Interviewer: What surface of the target does the binder cover?

Designer: It covers a helix and the neighbouring strands and loops of Prp, a ribosomal processing cysteine protease from Bacillota. All structures and binding effects here are computed, not measured.

Interviewer: The target sequence is: MTRCEFFTEGERITGFSVSGHSDYDEPGKDIVCAAVSAVVTMAEATINDVCGAKAKVRVKDGENNRITLTLPASCDEEDTVQAVLAGMLVTLCSLRDDYPDNIEVLEV

The starting antibody Fv is: VH: QVQLVESGGGVVQPGGSLRLSCAASGFKAYDYVMHWVRQVPGKGLEWVAIIKPLFNREYYADSVQGRFTISRDNSKKTLFLRMNSLRAEDTAVYYCAKQNVFTGALDYWGQGTLVTVSS VL: DIQMTQSPSTLSASVGDRVTITCRASQGISNYLAWYQQKPGKAPKLLIYKASNLESGVPSRFSGSGSGTEFTLTITSLQPEDFATYYCQQNYRLTTFGQGTKVEIK

Computed backbone of the complex, before any changes:
């Protein structure tokens, strides 16, 4: 089960945390893992490398892998960063609709 | 504040057509999944149509497939239901509703608009 | 389609009573279940999402439980404003509503 948590403060998305098991034997797992990895990579690259928002990124490797991105209280390109995070959320929720047993999306 | 207001209901003959509208405001940028849900007076709730993001995917209940079309104008935040080939069993109050992106539940509903199909 | 069956169809109760409404899904839906309250002439109102989570502004006397195929809505001390019709809804695969449970004054 891939777990996608979105952190919110009012209407602002302040970050996300994505975690999950590495298990190649489950149906749909490879598709979900690949799609989630692509979306996370695009979001981090856009937020930090393109927008320069200076979000804090923490990576925990291994069996209980996790990547966490946290925005500062304010950042450059705020409207663009929020649009990227909203697009990420919509995309992951669409994936959840197709694979409800393999991915969950939560507000934290 | 999220607000949904339906309009366009009325009385039509069998085989006729109507277009329902739902004016929507106050949505968060990521709340795009919208539903039409109907209720025959004195009966239960029945889903009719759903529109989802990513290429405006449309879903219909079997009872309306091929007769009804869900659509929206995102610049005006208006949801539509075009109803063709109307039948007596389509007589109901029609609600529009917003799906919460995280929970999947319908957290906001309009007040409904009545459609009556009779001779 | 996933069928949702509510029981009972009608329930008579008094103010202060504990009432329980059951909803059964025709297949496993995990916790993708919501409960709604509807009063005559009004739109439905969300009470419970994801089987057990209380929507903001809903009194704590309402609670939900269950997962998989069996779900319950409980009202621990029925109030005059709670006489209404209650619906369950699955949102695991598109959506389906239960047929409703009318809670009436005894």
């Amino acid at each position: 089960m891939t777990r996608c948590e979105f952190f919110t403060e009012g209407e602002r998305i302040t970050g996300f945390s994505v975690s999950g098991h590495s298990d190649y034997d489950e149906p749909g797992k490879d598709i979900v893992c690949a799609a989630v990895s692509a979306v996370v990579t695009m979001a981090e690259a856009t937020i930090n490398d393109v927008c320069g928002a200076k979000a804090k990124v923490r990576v925990k490797d291994g069996e209980n892998n996790r990547i966490t991105l946290t925005l500062p209280a304010s950042c450059d390109e705020e409207d663009t960063v929020q649009a990227v995070l909203a697009g990420m959320l919509v995309t992951l929720c669409s994936l959840r609709d197709d694979y409800p047993d393999n991915i969950e999306v939560l507000e934290v | 504040q999220v607000q949904l207001v339906e309009s366009g209901g009325g009385v039509v003959q069998p085989g006729g057509s109507l277009r329902l509208s739902c004016a929507a405001s106050g949505f968060k940028a990521y709340d795009y999944v919208m539903h039409w849900v109907r209720q025959v007076p004195g009966k239960g709730l029945e889903w009719v149509a759903i529109i989802k993001p990513l290429f405006n995917r449309e879903y219909y209940a079997d009872s309306v497939q091929g007769r009804f079309t869900i659509s929206r104008d995102n610049s005006k935040k208006t949801l539509f239901l075009r109803m063709n080939s109307l039948r007596a069993e389509d007589t109901a109050v029609y609600y529009c509703a917003k799906q919460n992106v995280f929970t999947g539940a319908l957290d906001y509903w309009g007040q409904g608009t009545l459609v009556t199909v009779s001779s | 389609d996933i069928q949702m069956t509510q029981s009972p169809s009608t329930l008579s109760a008094s103010v202060g009573d504990r009432v329980t409404i059951t909803c059964r899904a025709s297949q496993g839906i995990s916790n993708y279940l919501a409960w709604y309250q509807q009063k005559p002439g009004k739109a439905p109102k969300l009470l419970i999402y994801k089987a057990s989570n209380l929507e903001s502004g809903v009194p704590s006397r309402f609670s939900g439980s269950g997962s998989g195929t069996e779900f319950t809505l409980t009202i621990t001390s029925l109030q005059p404003e709670d006489f209404a019709t209650y619906y369950c809804q699955q949102n695991y695969r598109l959506t389906t509503f239960g047929q409703g449970t009318k809670v009436e004054i005894k």

How are residues labelled?

Designer: H: and L: mark the binder's heavy and light chains, and target residues have no prefix. Numbering is sequential along each chain. Each trial builds on, and is compared with, the best design so far.

Interviewer: What does H:Pro53Gln do in CDR-H2?

Designer: The modelled interaction gets stronger, so the mutation is kept. Proline and glutamine both rest against Val90 on the target helix, so the contacts don't explain the gain.

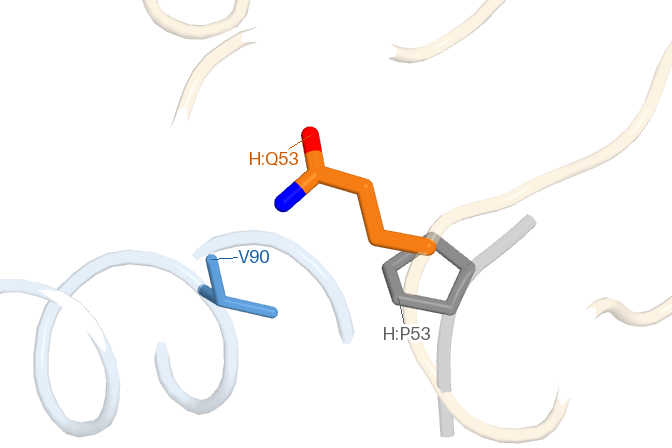
H:Pro53Gln beside Val90, with the old side chain gray, the new one orange and target residues blue. Only one of the repeated predictions is pictured each time, with dashes for its possible hydrogen bonds; a bond that most other predictions lack is treated as absent in the text.

Interviewer: And L:Tyr32Asp, in CDR-L1?

Designer: Computed binding goes down. Tyrosine lies against Pro100 and hydrogen-bonds to its backbone. Aspartate does neither, probably because it is too short, and tyrosine stays.

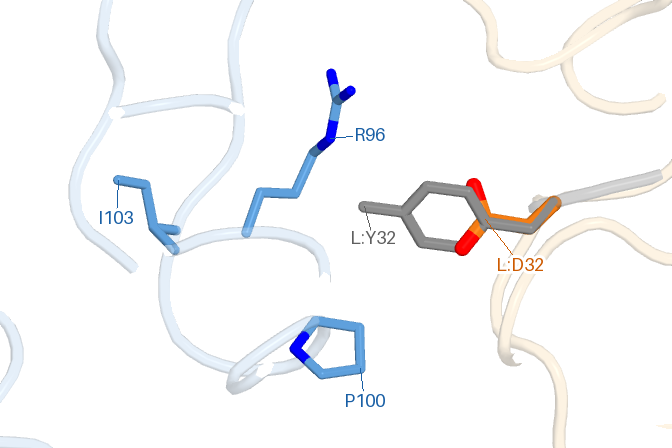
L:Tyr32Asp with the target's Arg96, Pro100 and Ile103.

Interviewer: What about H:Gln53Ile with H:Phe102Ile in CDR-H3?

Designer: The pair is predicted to bind worse and is dropped. H:Ile53 still meets Val90. H:Phe102 spans Phe6, Leu89, Val105, Leu106 and Glu107, whereas isoleucine reaches only Leu89 and Glu107, though the backbone hydrogen bond to Arg96 survives. Reduced packing is a plausible cause, but either mutation could contribute.

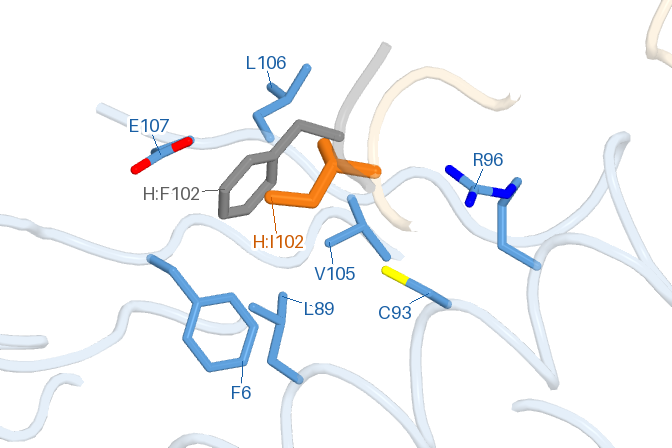
H:Phe102Ile among Phe6, Leu89, Arg96 and Val105 to Glu107.

Interviewer: How do H:Tyr32Pro in CDR-H1 and H:Val101Ile in CDR-H3 fare?

Designer: Computed binding is essentially unchanged, and neither is adopted. H:Ile101 adds Leu89 and Val90 to valine's contact with Cys93 but loses the backbone hydrogen bond to Arg96. Neither H:Tyr32 nor H:Pro32 holds onto the target, while H:Tyr30 trades Ile13 and Ala86 for Val90. Gains and losses may cancel.

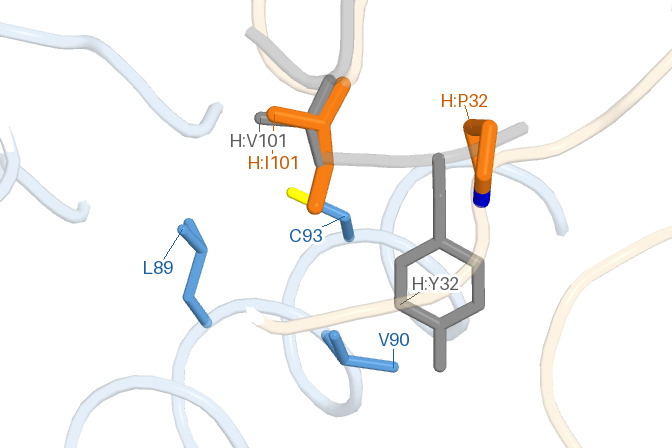
H:Val101Ile and H:Tyr32Pro with Leu89, Val90 and Cys93.

Interviewer: What happens with H:Lys52Ser in CDR-H2 and L:Tyr92Phe in CDR-L3?

Designer: The modelled interaction gets much weaker, so both are discarded. Serine gives up lysine's salt bridge to Asp97. Phenylalanine still touches Pro100 but, lacking the hydroxyl, loses the hydrogen bond and packing with Asp101. L:Tyr32 also loses its hydrogen bond to Pro100. These costs can't be separated here.

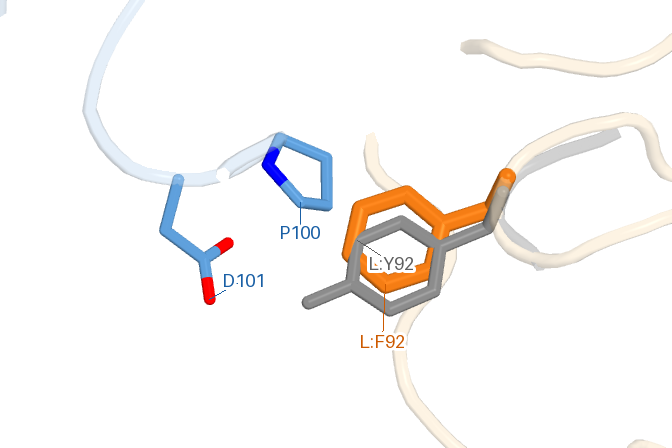
L:Tyr92Phe beside Pro100 and Asp101.

Interviewer: And H:Leu54Thr, in CDR-H2, with H:Val101Ser?

Designer: That comes out far behind in the prediction and is set aside. H:Leu54 sits against Val90 and Ser94, and H:Val101 against Cys93. The variant can't be placed reliably, so its contacts are unknown. Smaller polar side chains presumably cover this largely nonpolar helix face poorly.

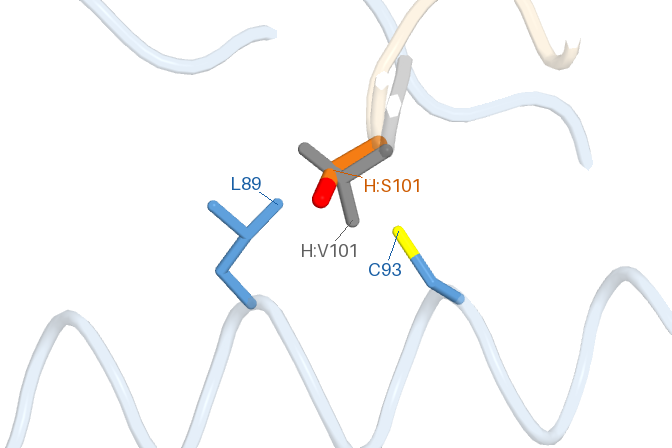
H:Val101Ser laid onto the earlier design's pose, near Leu89 and Cys93.

Interviewer: What does H:Gln53Asn do?

Designer: It is computed to be unfavorable, so glutamine remains. Asparagine carries the same amide on a shorter side chain and still touches Val90. Reach may matter, but the contacts show no difference.

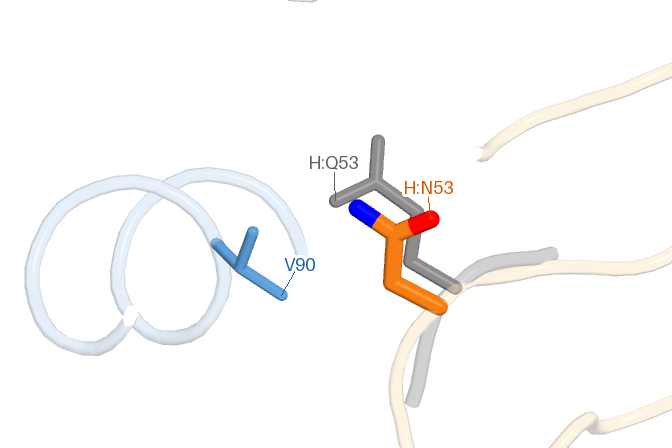
H:Gln53Asn next to Val90.

Interviewer: How about H:Phe102Asn?

Designer: Computed binding goes down sharply, and phenylalanine stays. No dependable bound arrangement emerges for the variant. This mutation comes alone, so the loss belongs to this position. A small amide probably can't replace a ring nestled among Phe6, Leu89, Val105 and Leu106.

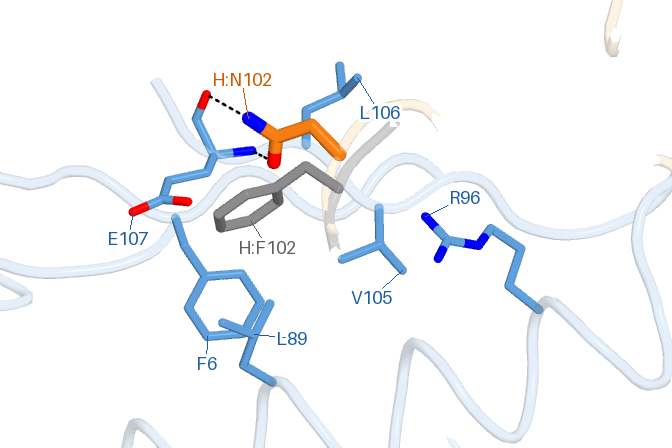
H:Phe102Asn with Phe6, Leu89, Arg96 and Val105 to Glu107.

Interviewer: And L:Tyr92Met?

Designer: It is predicted to bind worse and isn't kept. Methionine preserves the contact with Pro100 but neither touches nor hydrogen-bonds to Asp101. That suggests hydrophobic bulk does only part of tyrosine's job on this loop.

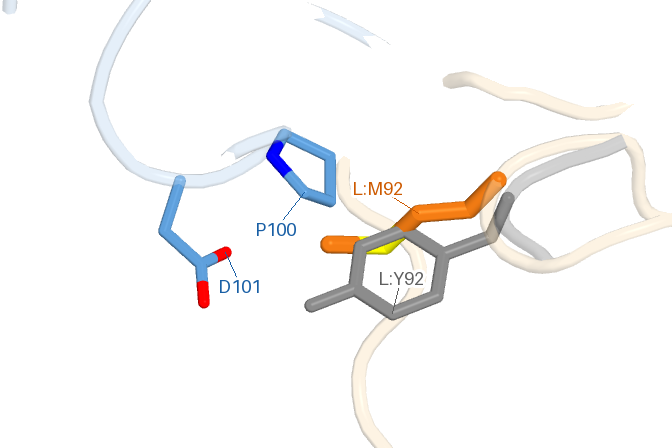
L:Tyr92Met beside Pro100 and Asp101.

Interviewer: What comes of H:Phe102Met with L:Tyr32Arg?

Designer: The pair is computed to be strongly unfavorable and is dropped. Methionine retains most of the ring's partners but misses Phe6. Arginine leaves Pro100, hydrogen bond included, and lies against Arg96, where like charges may repel. A salt bridge gained between H:Arg57 and Asp98 evidently doesn't compensate.

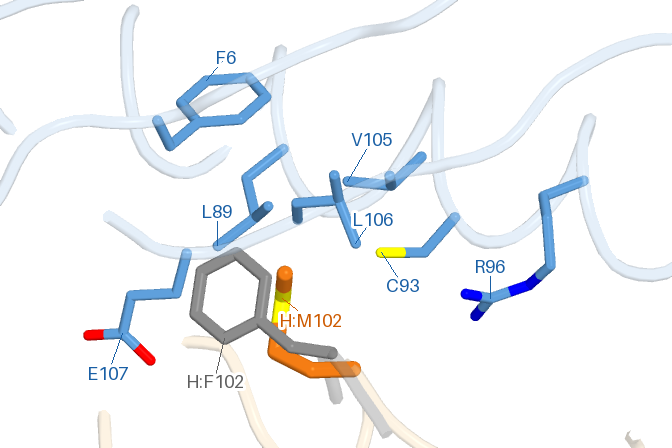
H:Phe102Met among Phe6, Leu89, Cys93, Arg96 and Val105 to Glu107.

Interviewer: What about H:Lys28His, in CDR-H1?

Designer: The modelled interaction gets weaker, so lysine is retained. It forms a salt bridge with Glu107, whereas histidine just rests against Glu11. Being shorter and mostly uncharged, histidine is probably a poorer partner for this acidic patch.

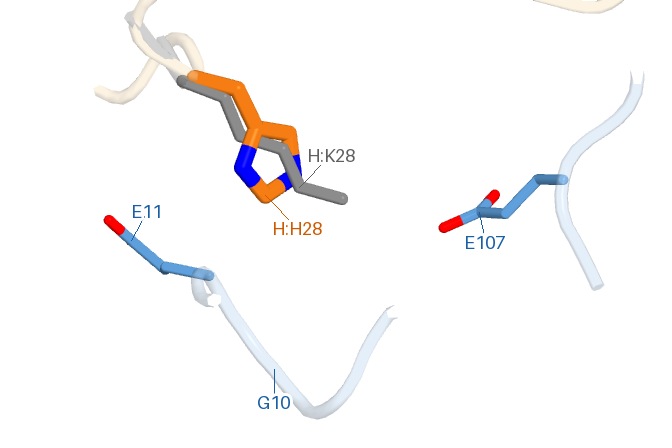
H:Lys28His with Gly10, Glu11 and Glu107.

Interviewer: And H:Val101Ile with H:Gly104Thr, both in CDR-H3?

Designer: They come out ahead in the prediction and join H:Gln53 in the best design so far. Isoleucine extends the contact from Cys93 to Leu89 and Val90, this time keeping the backbone hydrogen bond to Arg96. Threonine grazes Arg96, where glycine has no lasting contact, and L:Tyr32 loses its hydrogen bond. Fuller coverage of the helix may help, but neither mutation is tested alone.

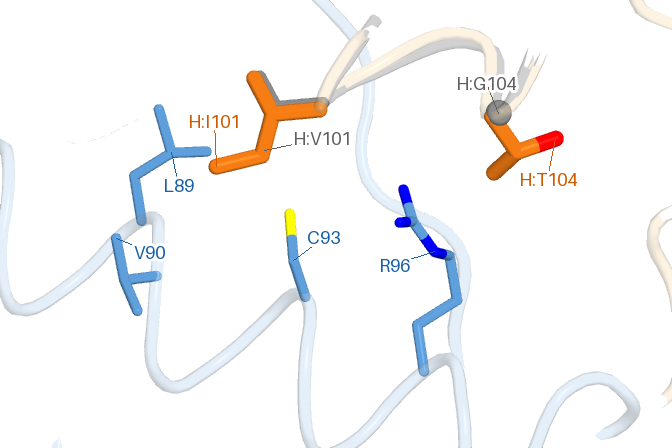
H:Val101Ile and H:Gly104Thr with Leu89, Val90, Cys93 and Arg96.

Interviewer: How does H:Arg57Ser, in CDR-H2, fare with H:Phe102Asn?

Designer: That variant is predicted to bind far worse and is discarded. Serine loses arginine's hydrogen bond to Ser94. Asparagine hydrogen-bonds to the Glu107 backbone but lets go of Phe6, Leu89, Arg96 and Val105. Although further hydrogen bonds appear elsewhere, they seem a poor exchange for a buried ring.

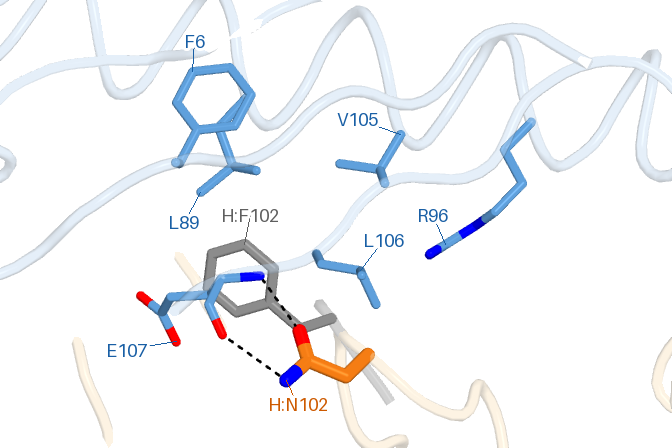
H:Phe102Asn near Phe6, Leu89, Arg96 and Val105 to Glu107.

Interviewer: What about H:Lys52Pro with L:Tyr32Ser?

Designer: Computed binding goes down, and neither is carried forward. Proline has no charge to pair with Asp97, and serine lacks the ring that lies on Pro100. Neither replacement engages the target consistently.

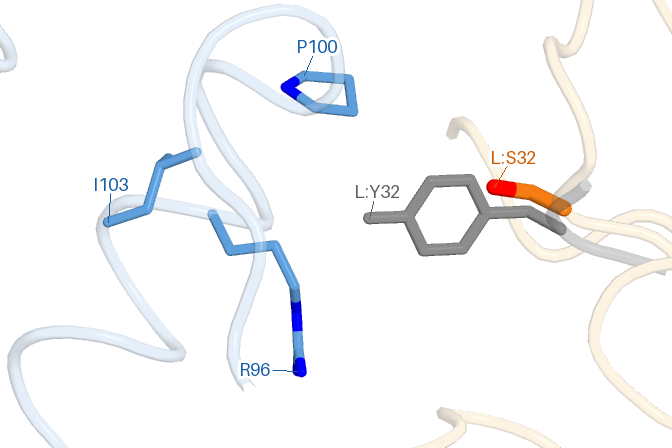
L:Tyr32Ser with Arg96, Pro100 and Ile103.

Interviewer: And H:Lys52Ser with L:Tyr32Glu?

Designer: This also comes out behind in the prediction and is dropped. The same salt bridge and ring contact disappear. Glutamate finds no stable partner despite Arg96 nearby, so an opposite charge doesn't guarantee a salt bridge.

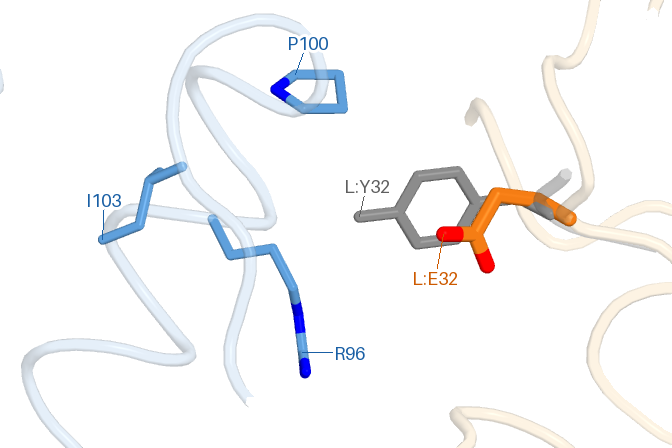
L:Tyr32Glu with Arg96, Pro100 and Ile103.

Interviewer: What do H:Phe102Ala and L:Tyr92Leu do?

Designer: The modelled interaction gets far weaker, so both aromatics stay. Alanine keeps only the backbone hydrogen bond to Arg96, probably leaving the hydrophobic patch uncovered. Leucine touches Pro100 but loses Asp101, as phenylalanine and methionine do there.

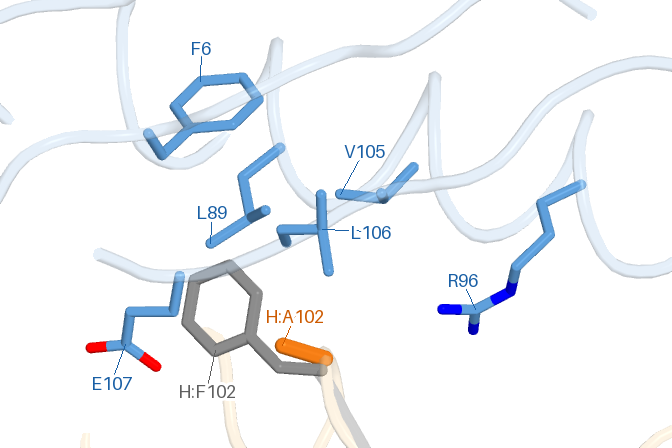
H:Phe102Ala among Phe6, Leu89, Arg96 and Val105 to Glu107.

Interviewer: How about H:Tyr30Phe in CDR-H1 with L:Lys50Trp in CDR-L2?

Designer: Together they are computed to be unfavorable and aren't adopted. H:Phe30 holds Ala86 and Leu89 but loses Ile13. Tryptophan settles against Leu106, where lysine only brushes Val105 and Leu106. The missing Ile13 contact may matter, though the added bulk or lost charge could too.

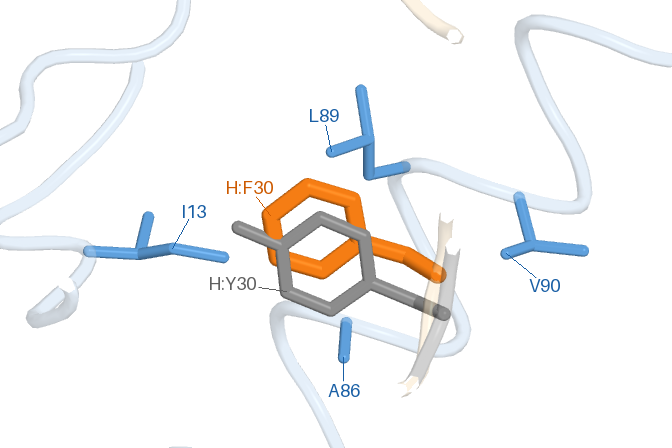
H:Tyr30Phe with Ile13, Ala86, Leu89 and Val90.

Interviewer: And H:Tyr32Lys in CDR-H1 with H:Phe55Arg in CDR-H2?

Designer: Computed binding goes up, and both are kept. Neither position makes a persistent target contact before or after, so contacts offer no explanation. Extra positive charge might suit this acidic target, but that is conjecture.

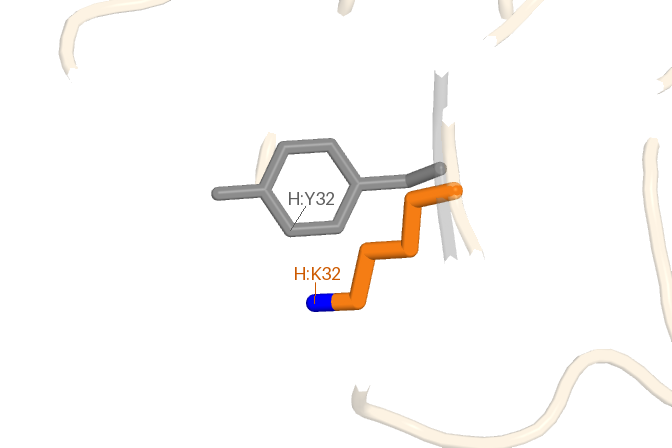
H:Tyr32Lys, with no target residue close enough to be drawn.

Interviewer: Which design is best overall?

Designer: The one combining H:Tyr32Lys, H:Pro53Gln, H:Phe55Arg, H:Val101Ile and H:Gly104Thr. It is predicted to bind far better than the start, and its interface is modelled with confidence.

Its sequence is: VH: QVQLVESGGGVVQPGGSLRLSCAASGFKAYDKVMHWVRQVPGKGLEWVAIIKQLRNREYYADSVQGRFTISRDNSKKTLFLRMNSLRAEDTAVYYCAKQNIFTTALDYWGQGTLVTVSS VL: DIQMTQSPSTLSASVGDRVTITCRASQGISNYLAWYQQKPGKAPKLLIYKASNLESGVPSRFSGSGSGTEFTLTITSLQPEDFATYYCQQNYRLTTFGQGTKVEIK

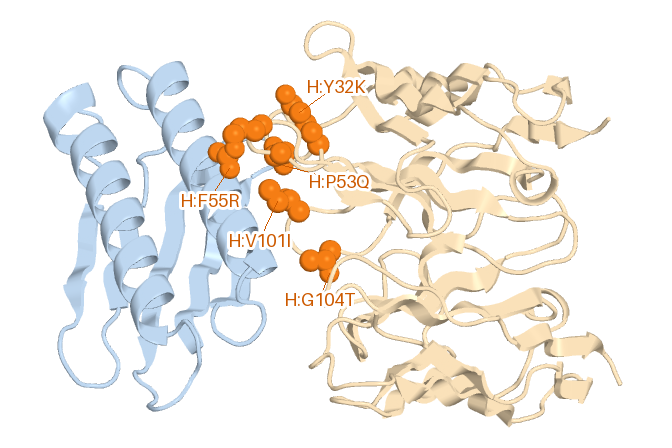
The final complex, with the target pale blue, the binder pale orange and side chains that differ from the start as orange spheres.

Interviewer: So what does this target want from a binder?

Designer: The predictions favor a hydrophobic centre. H:Phe102 supplies a ring reaching from Phe6 and Leu89 to the strand around Leu106. H:Tyr30, H:Leu54 and H:Ile101 cover the helix, and beside Val90, H:Gln53 is preferred over proline or asparagine.

Around that centre, they favor positive side chains facing acids, H:Lys28 with Glu107 and probably H:Lys52 with Asp97, although H:Lys52 only changes alongside other mutations. Tyrosines suit the Pro100 loop, with L:Tyr32 offering its ring and L:Tyr92 also a hydrogen bond to Asp101.

They argue against shrinking the central side chains or making them polar, above all H:Phe102, and against removing those lysine charges or replacing those light-chain tyrosines.